The target is phosphoglycolate phosphatase from Burkholderiales.

Target sequence: MLRALLIDLDGTLVDTAPELALALNATLRAWQRETVDEETVRGWIGDGARALVEKAFGGPVDEAVWQHFSLVYSEVCGLHSTLFPGARELLQRLAGDGVRLAVLTNKEAAFAHRLLARHDIADLFDLLVAGDSLTVRKPDPAVAGHALAALDVPAEEAALLGDSVTDVRTARAAGLRAWIVGHGYPAGEFAGADRPDAFVGSLAEFDPRSLAGGEARRPIH

Starting minibinder sequence: MSAREKVLNIIYEIAKKANKSDEEYLKRLLIYAAEMKGLPVKDPEKDGDELYKEYLEYKKEKDAQ

None of these binders has been made or assayed; all structures and binding effects are predictions.

Computed for K17F+K20V+M36H: much weaker binding than the starting design, which serves as the parent. In the parent, K17 forms a salt bridge with target D62, loop residue K20 rests on target A30, and M36 in helix 2 lies against target S70 and L71. The mutant cannot be placed reliably on the target, perhaps partly because phenylalanine offers D62 no countercharge.

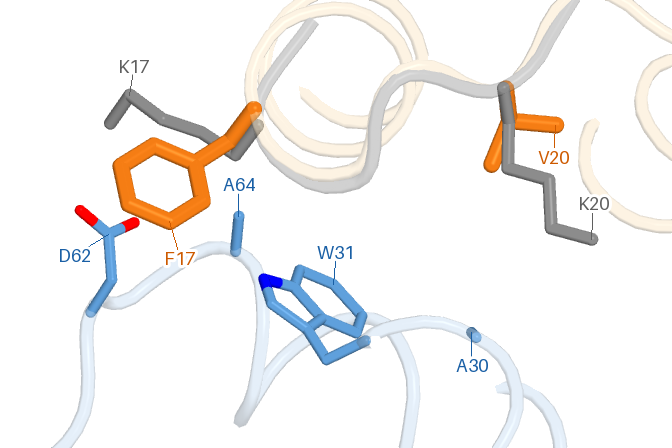
K17F+K20V overlaid on the parent's pose near target A30, W31, D62 and A64, with old side chains gray, new ones orange and target residues blue. Throughout, dashed lines are the polar contacts of just the one model drawn; the text follows the consensus of the predictions, so the two can differ.

It seems that E13R+Y32K+A33K, placed in the parent, is highly unfavorable to predicted binding. Binder E13 only grazes target A64, but Y32 and A33 both cover target L71. No dependable binding mode emerges. Although target E75 is nearby, two lysines probably make poor partners for the nonpolar leucine.

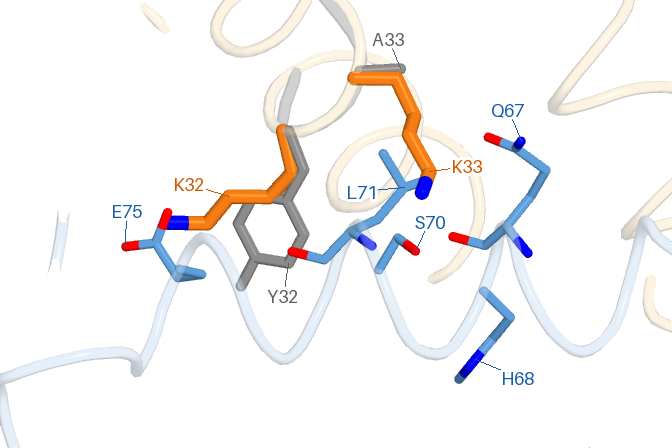
Y32K+A33K overlaid on the parent's pose near target S70, L71 and E75.

Predicted affinity following A18N+Y25A+Y32K turns out far lower, and the complex is poorly defined. Asparagine puts a larger, polar group where binder A18 meets target W31. Alanine cannot reproduce the packing and hydrogen bond of binder Y25 with target H68, and lysine again replaces the ring over target L71. Any of these could be responsible.

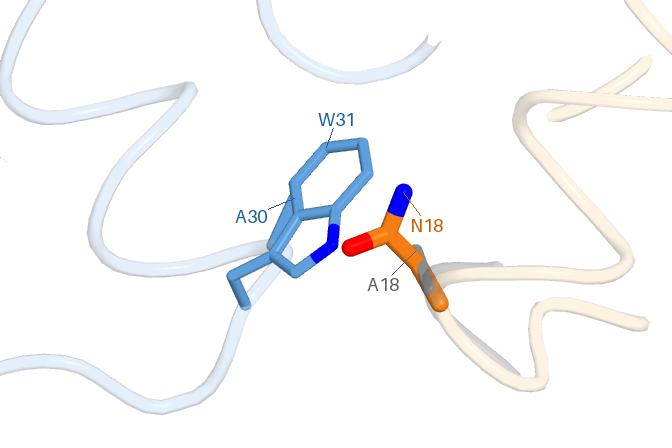
A18N overlaid on the parent's pose beside target A30 and W31.

Computed for I14F+K17N+Y32I: weaker binding, with the binder shifted. Whereas I14 in helix 1 contacts target A64, Q67 and H68, the bulkier F14 meets H68, L71 and V72. N17 lies against target W31 without the D62 salt bridge, and I32 adds target S74. Binder R28 and E35 gain salt bridges to target E75 and R114, respectively. These apparently fail to offset the losses, which include binder A18 against W31, K20 against A30 and the Y25 hydrogen bond.

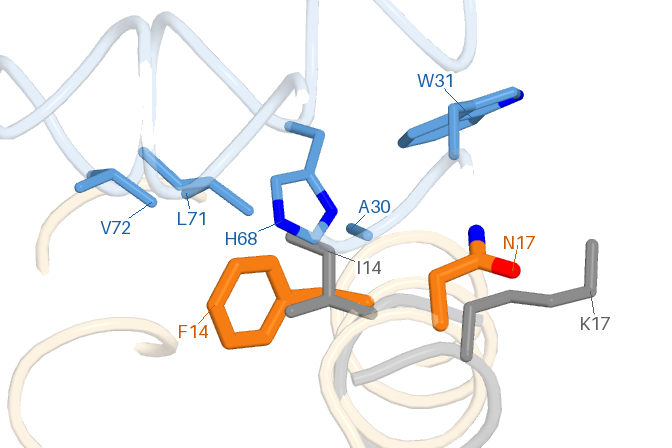
I14F+K17N near target W31, H68, L71 and V72, with the parent overlaid on the mutant's pose.

In the parent, I10L+A18V appears strongly detrimental to modelled binding, leaving no trustworthy placement. Binder I10 only brushes target Q67 and L71, while A18 sits against target W31. Both mutations preserve nonpolar character, so shape is the likelier problem; branched valine may crowd the tryptophan.

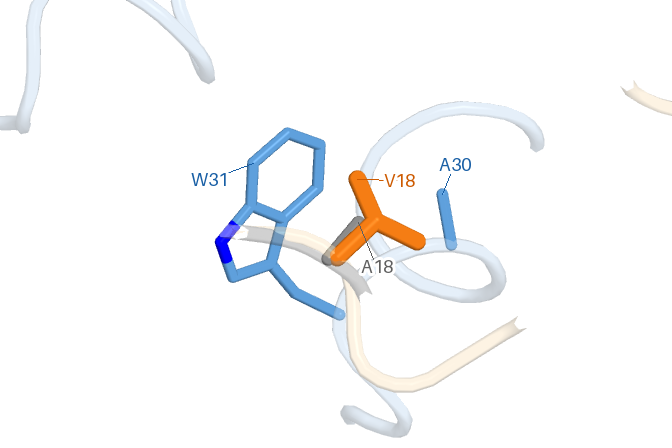
A18V beside target A30 and W31.

Affinity following K17L+K20E is predicted to be far lower, and the binder's position is uncertain. Leucine cannot pair with the charge of target D62, and glutamate reverses the charge beside target A30. Together they make this end of the binder more negative, which plausibly suits the aspartate poorly.

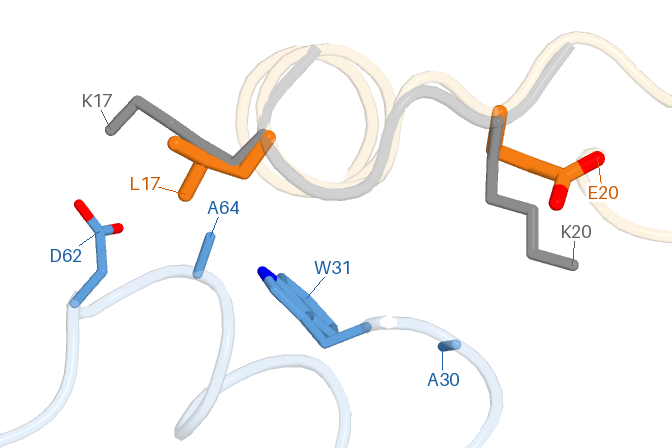
K17L+K20E overlaid on the parent's pose near target A30, W31, D62 and A64.

Computed for E13G+K17M+Y32M: much weaker binding. M17 still touches target D62 and A64 but forms no salt bridge, suggesting that a long side chain alone is insufficient. M32 keeps target E75 but loses L71, and binder M36 loses target S70. G13 remains peripheral, though glycine may destabilize helix 1.

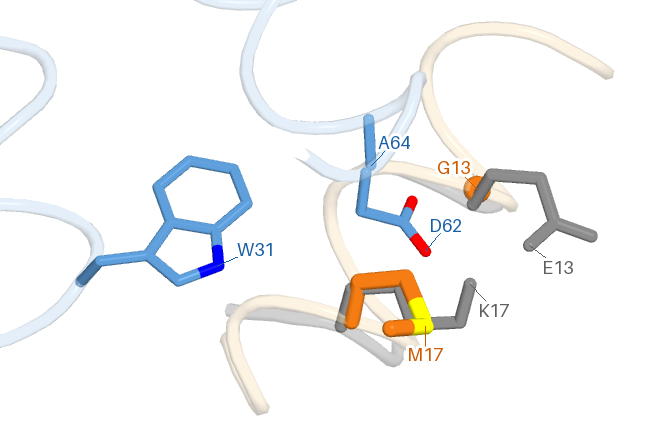
E13G+K17M near target W31, D62 and A64.

It seems that I11V+Y32Q+K37Q is favorable to predicted binding, and this mutant becomes the parent. Q32 retains the tyrosine's contacts with target L71 and E75; a neutral amide on a short aliphatic stem may suit this mixed surface. V11 and Q37 make no persistent contact. Elsewhere, binder E35 no longer sits close to the like charge of target E75, M36 gains target S74, K17 exchanges target A64 for W31, and L29 loses target H68. Reduced repulsion could help, but no single mutation can be credited.

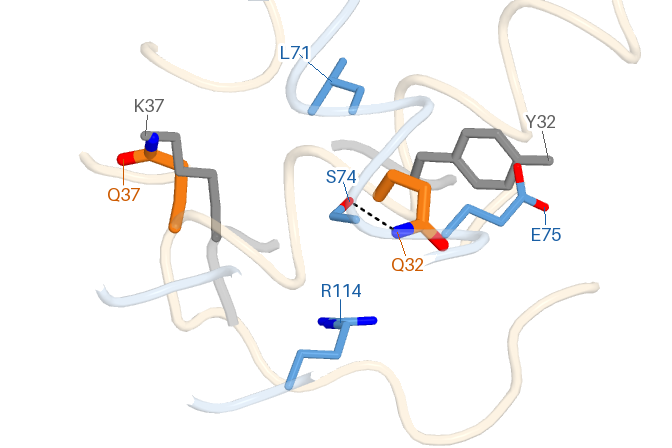
Y32Q+K37Q near target L71, S74, E75 and R114.

Modelled affinity following E13D+L29N+E35R turns out far lower, with no well-defined complex. In the parent, L29 presses against target L71, whereas E13 and E35 only skim target A64 and R114. Asparagine probably weakens the hydrophobic contact, arginine may repel R114, and aspartate generally supports helices less well than glutamate.

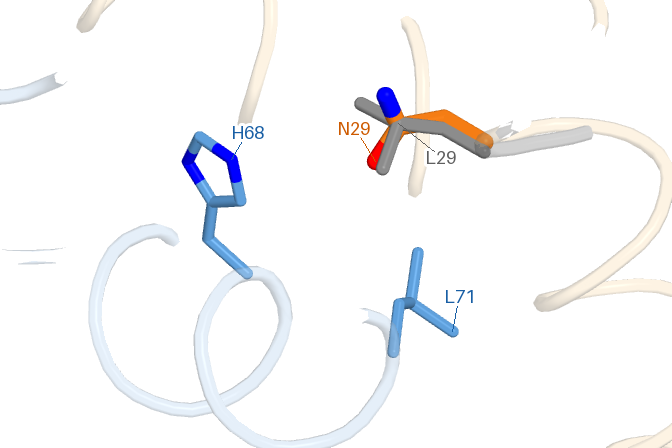
L29N overlaid on the parent's pose beside target H68 and L71.

Computed for I14F+K17E: much weaker binding and no reliable orientation. Glutamate would turn the attraction to target D62 into repulsion. Phenylalanine may also be too large for the place I14 occupies against target Q67 and H68, consistent with the shift in the earlier F14 mutant.

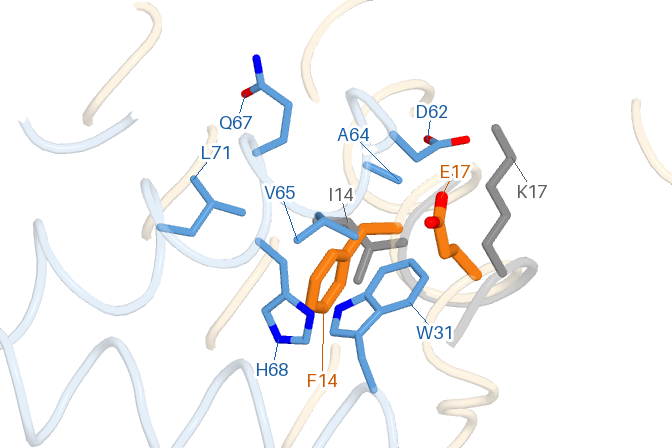
I14F+K17E overlaid on the parent's pose near target W31, D62, Q67 and H68.

Placed in the parent, D47E+Y55F+K60A appears beneficial to computed binding and is carried forward. All three positions lie in helix 3 and have no lasting target contact before or after mutation. Binder K17 moves from target W31 back to A64, but the contacts do not explain the gain.

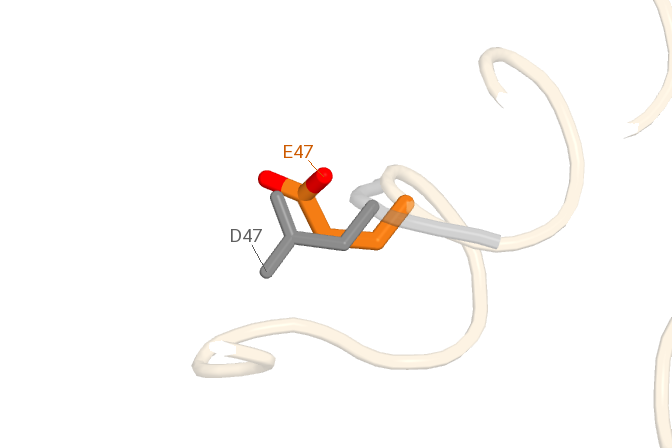
D47E, with no target residue near enough to be drawn.

Expected affinity following A18G+L29M+M36F is far lower, and the binding geometry is unresolved. Glycine removes the methyl group facing target W31, and methionine replaces a branched side chain against target L71 with a more flexible one. A rigid phenyl ring may fit poorly where binder M36 extends across target S70, L71 and S74.

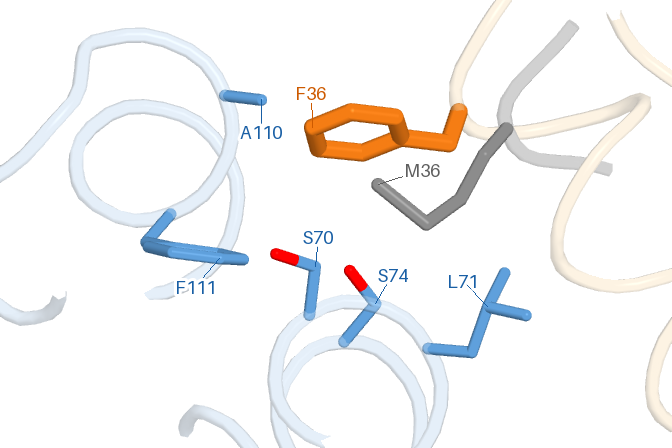
M36F near target S70, L71, S74 and F111.

Computed for I10L+E13V+Q32Y: much weaker binding, without a credible docked arrangement. In the parent, I10 contacts target Q67, E13 lies at the margin by target A64, and Q32 spans target L71, S74 and E75. Tyrosine was accommodated in the starting design, so its return may not explain so large a loss. I10L, shared with an earlier poorly placed mutant, is also suspect.

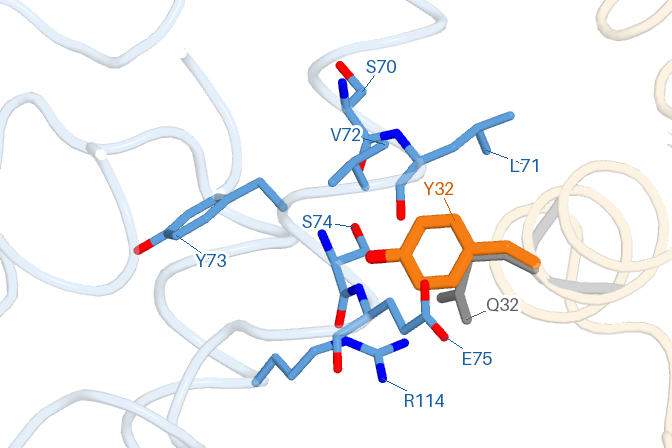
Q32Y overlaid on the parent's pose near target L71, S74 and E75.

It seems that K20I+K42P is favorable to modelled binding, and both loop mutations join the parent. I20 only lightly touches target A30 and H68, whereas lysine rested against A30. Binder K17 now lies against target W31 and D62 rather than A64, and L29 regains target H68. Position 42 makes no sustained contact, though proline may stiffen its loop. The benefit may therefore be indirect and cannot be assigned to either mutation.

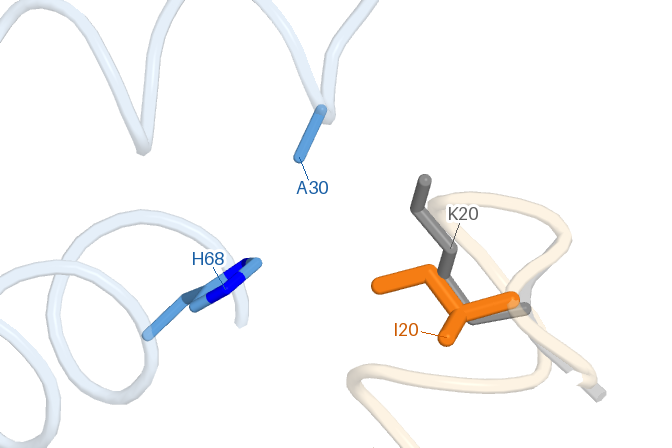
K20I beside target A30 and H68.

Predicted affinity following E13K+K17R+M36E turns out far lower, with no convincing placement. Arginine keeps the positive charge, but its broader tip may not fit where K17 meets target W31 and D62. K13 reverses a charge at the margin by target A64, and E36 brings a carboxylate to a site facing nonpolar target L71, a likely penalty.

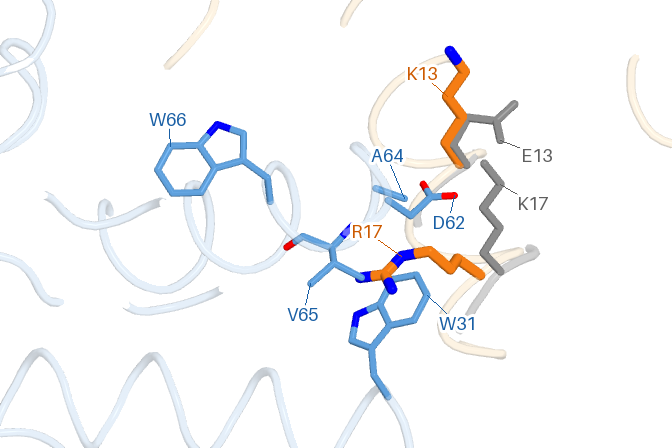
E13K+K17R overlaid on the parent's pose near target W31, D62 and A64.

The best design carries I11V+K20I+Y32Q+K37Q+K42P+D47E+Y55F+K60A. It is predicted to bind far better than the starting design, through a confidently modelled interface.

Final sequence: MSAREKVLNIVYEIAKKANISDEEYLKRLLIQAAEMQGLPVPDPEKEGDELYKEFLEYKAEKDAQ

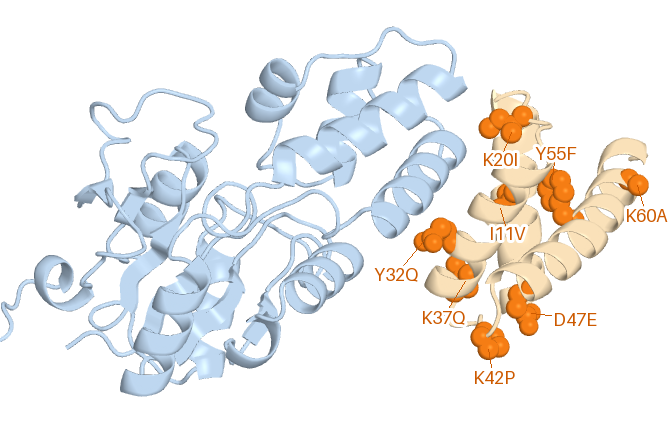
The whole final complex, with the target pale blue, the binder pale orange and side chains that differ from the start as orange spheres.

The predictions favor a binder whose first two helices cover target H68 and L71, flanked by salt bridges. In helix 1, this means aliphatic I10 at target Q67 and I14 at target A64, Q67 and H68, lysine at 17 paired with target D62, and a small alanine at 18 against target W31. In helix 2, Y25 supplies a ring and a hydrogen bond to target H68, while nonpolar L29, A33 and flexible M36 surround target L71. Binder R28 pairs with target E75, and neutral Q32 spans that glutamate and L71.

The predictions disfavor mutants that replace binder K17, A18 or M36, enlarge I14, truncate Y25, or put charges against target L71. Because mutations always come in combination, these preferences are inferences. The favored mutants leave those anchor residues intact and alter position 32, the loops and positions with little or no target contact.